# Changing a minibinder at its interface with a Legionella protein

The target was a Legionella two-component sensor and regulator histidine kinase response regulator, or possibly one domain of it.

Target sequence: MRVLIVEDGAFNAFCLTRLLESVCQQAQVTVVGDSLSALNYLRHNTPALVIVDGHLRAGDGLKCNGPALVDAIWQTNPHLPVLAWSDCETMRHAFAEIFKQYNKPFNEHTYWPKVVSHERIRMSFSYLLRTGSGSFEPLQRSERVEILHA

Starting binder sequence: NEDEELGKRILRLLQTFANFVEEIEELDEDLIEEIEDLMLDEDDAFDSFESEEEFLNFVDQAYSLVSEDEEKRRRIRRRARRVFRRIARRRR

In silico complex, binder last:
């Protein structure tokens, strides 16, 4: 299972990578540090999940925070599961608005605090792989219709 | 308030480190030191403390602003003590 982490802090990225690998030994984690690198990765790769930090460096024209990246991701990859990862209340609200705009659930399975347990990781993986296109599914027309009715 | 913001930054880092140590069952000392170094390199929040006592008291005060859980406070304080010992070694 391929996971993309978008996080500019090496400490946070390392800790989460090791936690993910300990929950799922099959996990293949890629870390990128900014929105441009994330979007470039997605042009050539289809991960099962993208984990997006709320605070990202602005240096790529997106003026980037994580919510803006999620908006960009879902414009071209509407079925790609995205998990928001932040302790910032301002970012949590911004993530919630983008998830609502795309008619995506925003709950304990799709949003993590920075400090996250094995159990929460396991539950989120089970939820996202069960309800989303966590494995190589093509873009679905029905998912597009859901977004339009939001 | 710069002291409150500094406390939030330090607590976030310490809580992440503590959670990592609790959730990963088999850690060797080399890995723990690597993680400590990554944490200390990521944020200069730790640079202004000259003594272990000063640092630990600051961490206790910052924690008290967000929680009354004494057992978790003692765990964070123990983790902070280890981190300060790493800071002291790096300064030599």
């Amino acid at each position: 299972m391929r996971v993309l982490i978008v996080e500019d802090g090496a400490f946070n990225a390392f800790c989460l990578t090791r936690l993910l690998e300990s929950v799922c030994q099959q996990a293949q984690v890629t870390v990128v540090g900014d929105s441009l690198s994330a979007l470039n990765y997605l042009r050539h790769n289809t991960p099962a999940l993208v984990i997006v930090d709320g605070h990202l460096r602005a240096g790529d024209g997106l003026k980037c925070n994580g919510p803006a990246l999620v908006d960009a991701i879902w414009q071209t990859n509407p079925h790609l599961p995205v998990l928001a990862w932040s302790d910032c209340e301002t970012m949590r609200h911004a993530f919630a608005e983008i998830f609502k705009q795309y008619n995506k659930p925003f709950n304990e399975h799709t949003y993590w605090p920075k400090v996250v347990s094995h159990e929460r990781i396991r539950m989120s993986f089970s939820y996202l792989l069960r309800t989303g296109s966590g494995s190589f599914e093509p873009l679905q027309r029905s998912e597009r219709v859901e977004i339009l009715h939001a | 308030n710069e002291d409150e913001e500094l406390g939030k930054r330090i607590l976030r880092l310490l809580q992440t480190f503590a959670n990592f140590v609790e959730e990963i069952e088999e850690l060797d000392e080399d890995l723990i030191e690597e993680i400590e170094d990554l944490m200390l390199d990521e944020d200069d929040a730790f640079d202004s403390f000259e003594s272990e006592e000063e640092f630990l008291n600051f961490v206790d005060q910052a924690y008290s602003l967000v929680s009354e859980d004494e057992e978790k406070r003692r765990r964070i304080r123990r983790r902070a003590r280890r981190v300060f010992r790493r800071i002291a070694r790096r300064r030599r």

Every structure and every verdict on binding came from prediction, not measurement.

Trial 1. With binder leucine 13 changed to tyrosine and glutamate 42 to histidine, predicted binding deteriorated sharply. In the parent, here the starting design, Leu13 lay against target Phe11, while Glu42 hydrogen-bonded to that residue's backbone and to target Asn12. Histidine may have been unable to replace those bonds, but the variant could not be placed reliably.

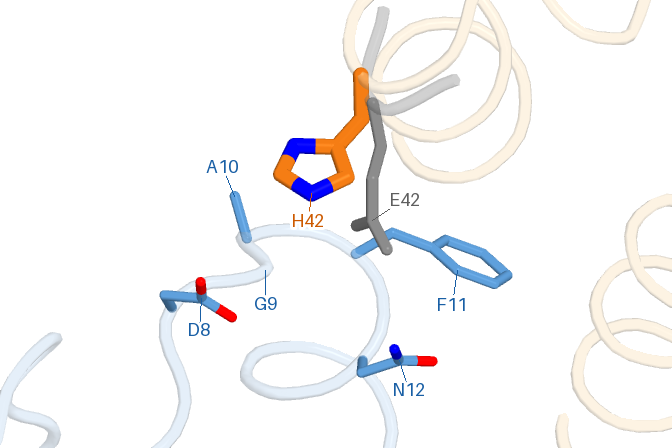
Glutamate 42 to histidine, overlaid on the parent's pose, with the old side chain gray, the new one orange and target Asp8 through Asn12 blue. Here and below, any dashes link polar atoms that lie close in one sampled model; the discussion ignores those that don't recur across predictions.

Trial 2. Changing glutamate 23 to aspartate, isoleucine 24 to valine, glutamate 34 to aspartate and isoleucine 35 to leucine greatly weakened the predicted interaction. The parent's Glu23 and Ile24 shared target Leu19, Ile35 met target Phe11 and Phe14, and Glu34 had no steady partner. Even conservative changes alter reach and shape, though without a dependable pose none could be singled out.

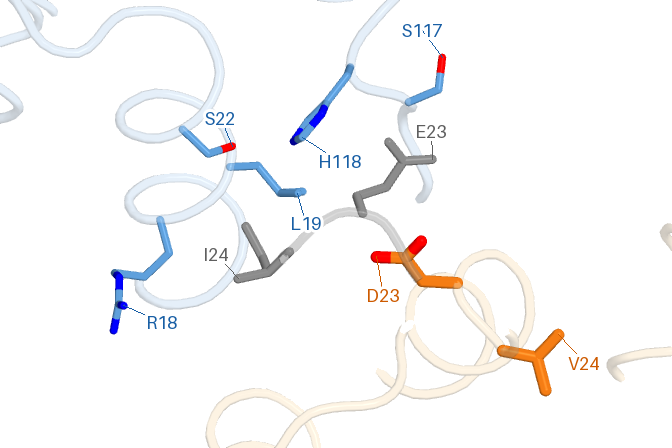
Glutamate 23 to aspartate and isoleucine 24 to valine, overlaid on the parent's pose near target Leu19 and His118.

Trial 3. Once glutamate 23 was changed to leucine, leucine 31 to glutamine, isoleucine 35 to valine and glutamate 42 to asparagine, the design became a far weaker predicted binder. Both glutamates had made hydrogen bonds, and Leu31 and Ile35 had covered target Phe14. No convincing complex emerged, perhaps because polar and hydrophobic contacts were disturbed together.

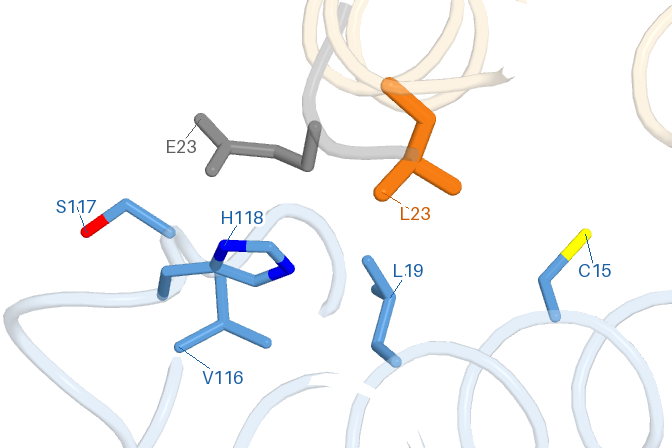
Glutamate 23 to leucine, overlaid on the parent's pose near target Leu19, Ser117 and His118.

Trial 4. According to the prediction, changing glutamate 42 to aspartate made the binder worse at holding the target. Asp42 only grazed target Ala10 and Phe11 and made neither of glutamate's hydrogen bonds. Contacts also shifted elsewhere, with binder Thr16 now bonding to target Asn12. Aspartate keeps the charge but is one carbon shorter, so reach probably mattered.

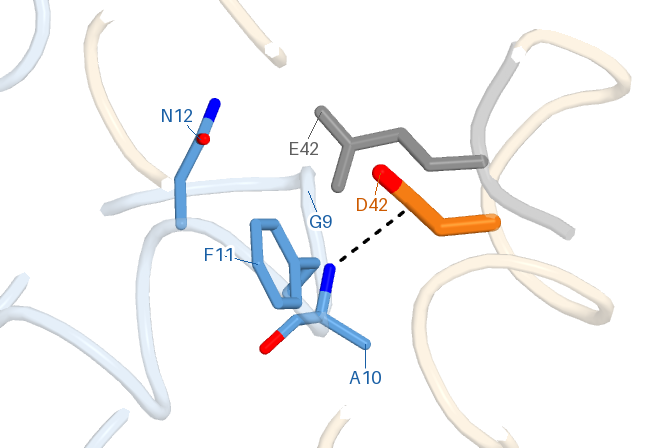
Glutamate 42 to aspartate, with target Gly9 through Asn12.

Trial 5. Glutamate 23 was changed to glutamine and methionine 39 to serine. The predicted outcome was a large loss of affinity. Glu23 had contacted target Leu19, Ser117 and His118, and Met39 had rested on target Phe11. Small, polar serine would be poor cover for that ring, but the uncertain pose left this unconfirmed.

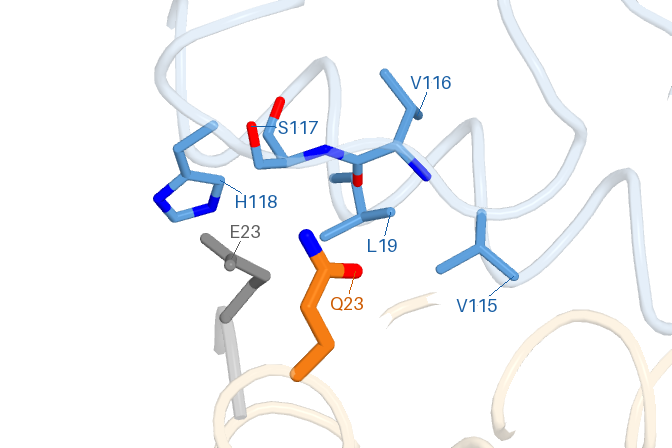
Glutamate 23 to glutamine, overlaid on the parent's pose near target Leu19 and His118.

Trial 6. Isoleucine 35 was changed to alanine, and the binder's predicted grip was thereby greatly tightened. Ile35 had touched target Phe11 and Phe14, whereas Ala35 touched only Phe14. Binder Phe20 and Glu34 now reached Phe14 too, although Glu42 lost its bond to the Phe11 backbone. Removing bulk apparently let neighboring side chains settle around Phe14. This variant became the parent.

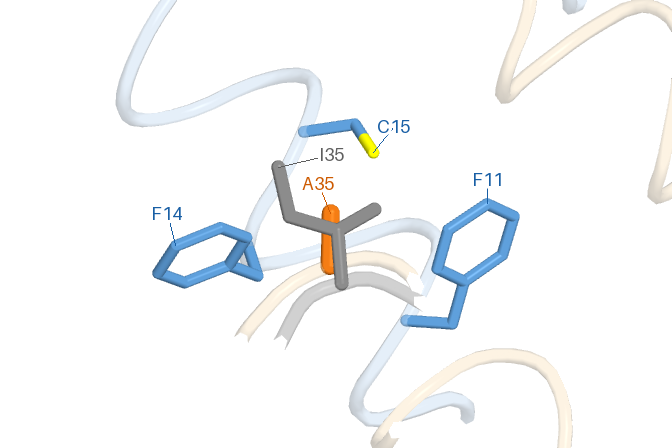
Isoleucine 35 to alanine, with target Phe11, Phe14 and Cys15.

Trial 7. For the variant changing arginine 12 to tyrosine, phenylalanine 17 to tryptophan, asparagine 19 to serine and glutamate 34 to glutamine, predicted binding deteriorated. Trp17 made fuller contact with target Phe11, and Gln34 stayed on target Phe14. However, Arg12's salt bridge to target Asp87 and Asn19's hydrogen bond to the target Val116 backbone disappeared, plausibly outweighing the added packing.

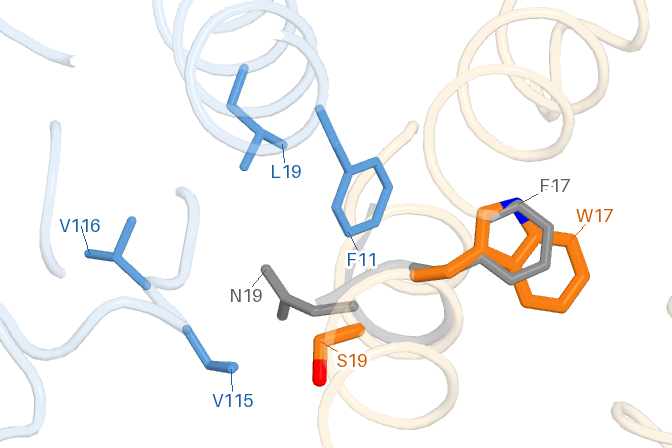
Asparagine 19 to serine and phenylalanine 17 to tryptophan, with target Phe11, Val115 and Val116.

Trial 8. Changing isoleucine 24 to tyrosine weakened the predicted interaction. This loop residue kept its contact with target Arg18 but traded Leu19 for Ser22, and binder Phe20 left target Phe14. A compact aliphatic side chain seemingly suited Leu19 better than a long aromatic one.

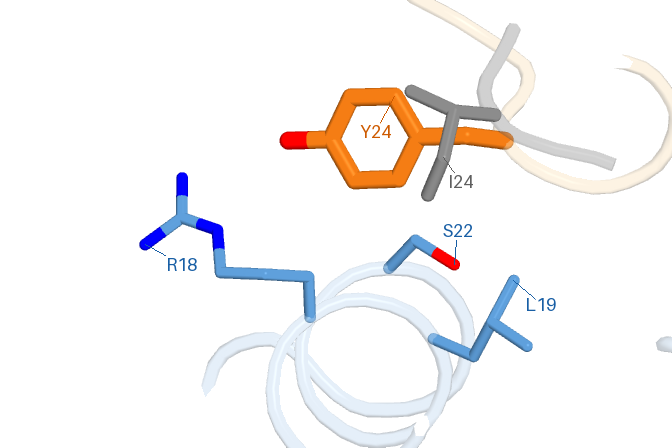
Isoleucine 24 to tyrosine, with target Arg18, Leu19 and Ser22.

Trial 9. Once glutamine 15 was changed to arginine and glutamate 23 to glutamine, the design became a tighter predicted binder. Position 15 still only brushed target Val115. Gln23 kept target Leu19 and a bond to the His118 backbone but lost other contacts, while binder Ile24 gained target Ser22. These contacts did not clearly explain the gain, but the result cast suspicion on Ser39 in trial 5. Both changes were carried forward.

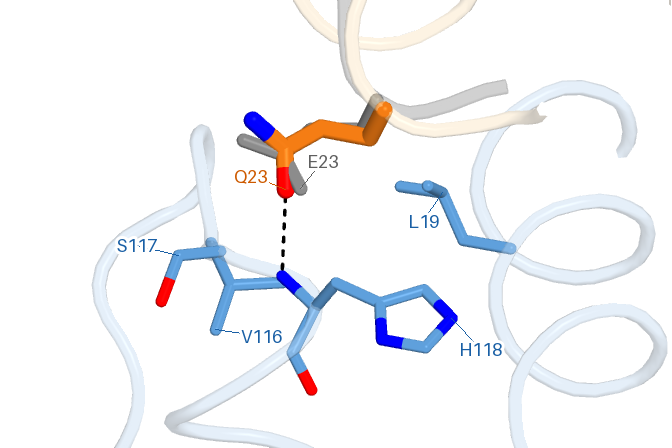
Glutamate 23 to glutamine, with target Leu19, Ser117 and His118.

Trial 10. Changing lysine 8 to glutamate, alanine 35 to glycine, methionine 39 to phenylalanine and alanine 88 to arginine was predicted to make the binder far worse at holding the target. Positions 8 and 88 had lacked steady contacts, while Ala35 and Met39 had met target Phe14 and Phe11, respectively. Glycine may have destabilized the second helix, or phenylalanine crowded the interface; no reliable pose was available to tell.

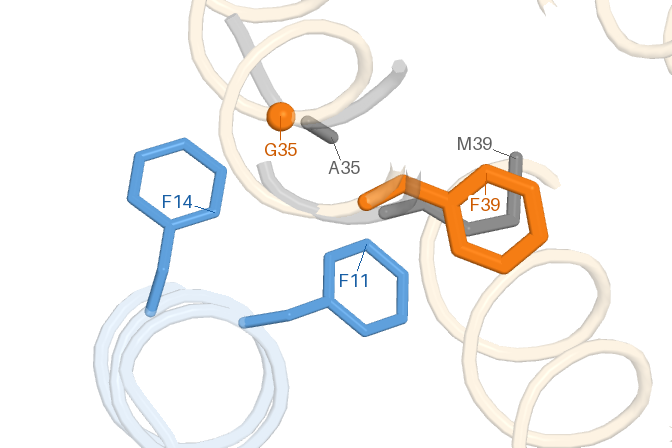
Alanine 35 to glycine and methionine 39 to phenylalanine, with target Phe11 and Phe14.

Trial 11. Threonine 16 was changed to tyrosine, asparagine 19 to methionine, leucine 31 to isoleucine and glutamate 42 to tyrosine. The prediction was a large loss of affinity, with no well-defined complex. Tyrosine may have been too big for Thr16's place against target Phe11 and Cys15, and a methionine side chain cannot reproduce asparagine's hydrogen bonding.

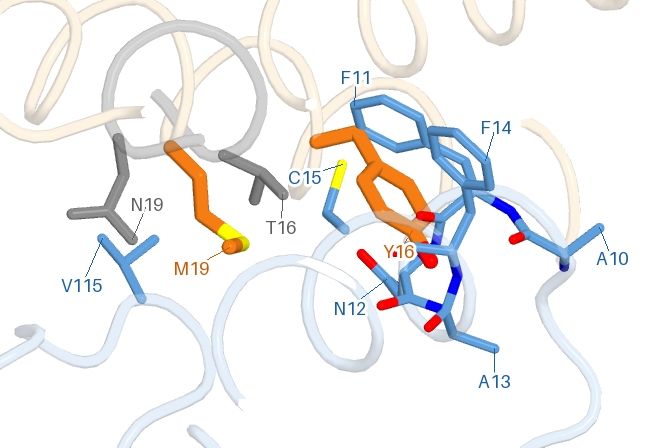
Threonine 16 to tyrosine and asparagine 19 to methionine, overlaid on the parent's pose near target Phe11, Cys15 and Val115.

Trial 12. The binder was altered by changing leucine 13 to methionine, glutamine 23 to proline, glutamate 34 to arginine and leucine 38 to valine. Its predicted grip loosened greatly, and its placement became uncertain. Leu13, Glu34 and Leu38 had together covered target Phe11 and Phe14. Besides any lost packing, proline may have distorted the first helix where Gln23 had bonded to target His118.

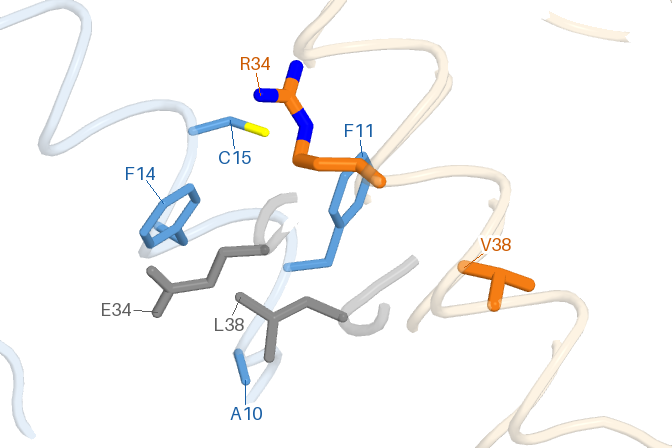
Leucine 38 to valine and glutamate 34 to arginine, overlaid on the parent's pose near target Phe11 and Phe14.

Trial 13. For the methionine 39 to alanine variant, predicted binding deteriorated sharply. Ala39 still touched target Phe11, so the contacts alone did not explain the loss. Methionine's longer side chain probably buried more of the ring, which would also fit the serine result in trial 5.

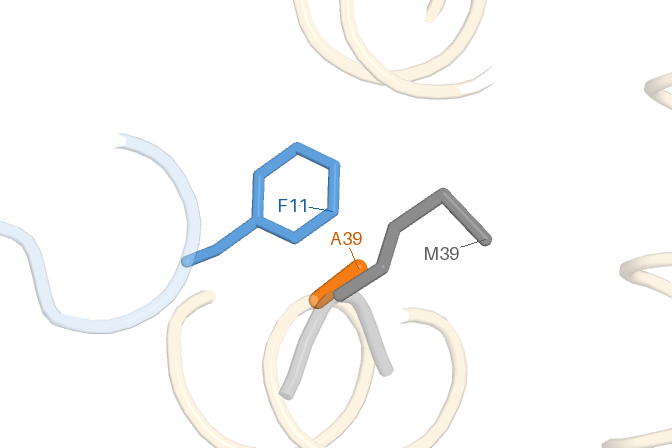
Methionine 39 to alanine, with target Phe11.

Trial 14. Changing threonine 16 to glutamine, isoleucine 24 to tryptophan, alanine 35 to isoleucine and leucine 38 to methionine greatly weakened the computed interaction. The variant reversed trial 6 beside target Phe14 and, like trial 8, put a large ring where Ile24 had met target Leu19. Either could have contributed, but no trustworthy pose emerged.

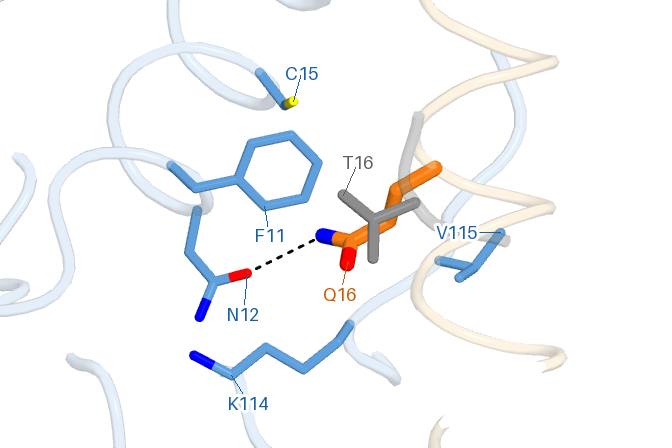
Threonine 16 to glutamine, with target Phe11, Asn12 and Cys15.

Trial 15. Once threonine 16 was changed to serine, the design became a weaker predicted binder. Ser16 kept target Phe11 but lost Cys15. Serine retains the hydroxyl and lacks the methyl group, suggesting that threonine's nonpolar part was what counted here.

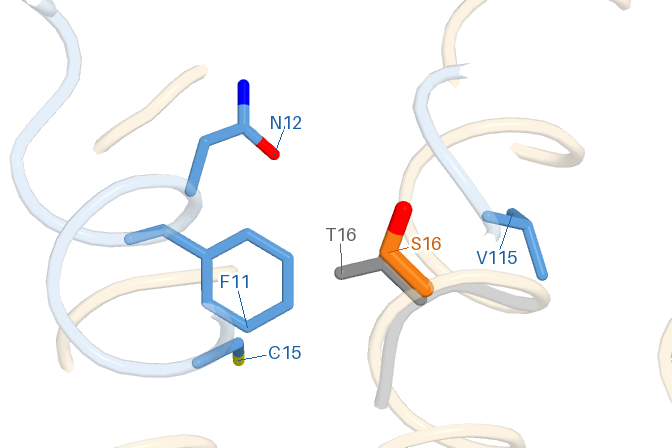
Threonine 16 to serine, with target Phe11, Asn12 and Cys15.

Trial 16. According to the prediction, changing arginine 12 to glutamine, leucine 13 to tyrosine, threonine 16 to isoleucine and phenylalanine 20 to leucine made the binder better at holding the target. Gln12 hydrogen-bonded to target Asp87, which the parent's Arg12 only grazed. Tyr13 and Ile16 kept their predecessors' partners, while Leu20 kept target Cys15 and Arg18 but released Phe14. Binder Glu42 gained bonds to the target backbone at Ala10 and Phe11. A more hydrophobic position 16 fitted trial 15, but no change was isolated, and all four were carried forward.

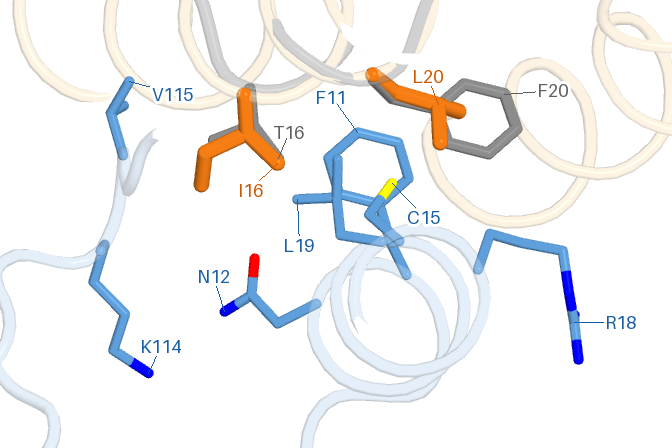
Threonine 16 to isoleucine and phenylalanine 20 to leucine, with target Phe11, Cys15 and Arg18.

Trial 17. Glutamine 12 was changed to asparagine, and predicted affinity stayed about the same. The shorter amide lost the hydrogen bond to target Asp87, while binder Gln23 gained contact with target Ser117. The bond therefore seemed dispensable, and the parent was kept.

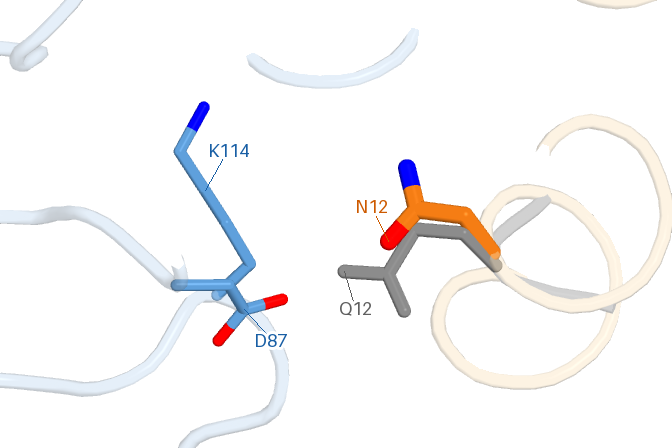
Glutamine 12 to asparagine, with target Asp87 and Lys114.

The best design came from trial 16, with a confidently modelled interface and far better predicted binding than the start. It carried Gln12, Tyr13, Arg15, Ile16, Leu20, Gln23 and Ala35.

Final binder sequence: NEDEELGKRILQYLRIFANLVEQIEELDEDLIEEAEDLMLDEDDAFDSFESEEEFLNFVDQAYSLVSEDEEKRRRIRRRARRVFRRIARRRR

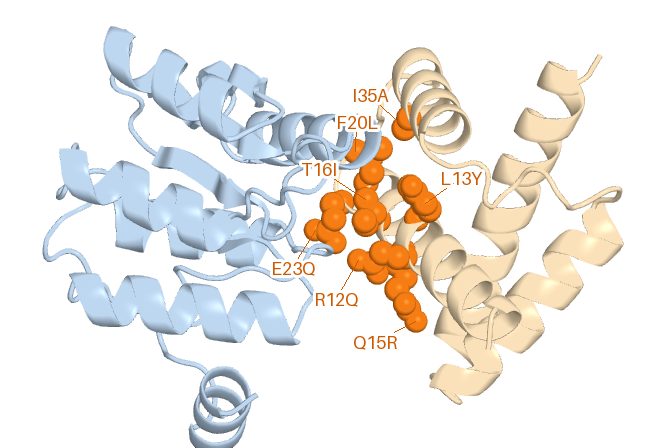
The final complex, with the target pale blue, the binder pale orange and side chains that differ from the start as orange spheres.

The predictions favored hydrophobic cover for target Phe11, Phe14 and Cys15, supplied by binder Tyr13, Ile16, Leu20, Leu31, Leu38 and a long Met39, with a small alanine at 35. Around this core, they favored aliphatic Ile24 against target Leu19 and hydrogen bonds to the target backbone: Asn19 to Val116, Gln23 to His118 and Glu42 to Ala10 and Phe11. They disfavored shortening binder positions 16, 39 or 42, an aromatic ring at 24 and isoleucine's bulk at 35.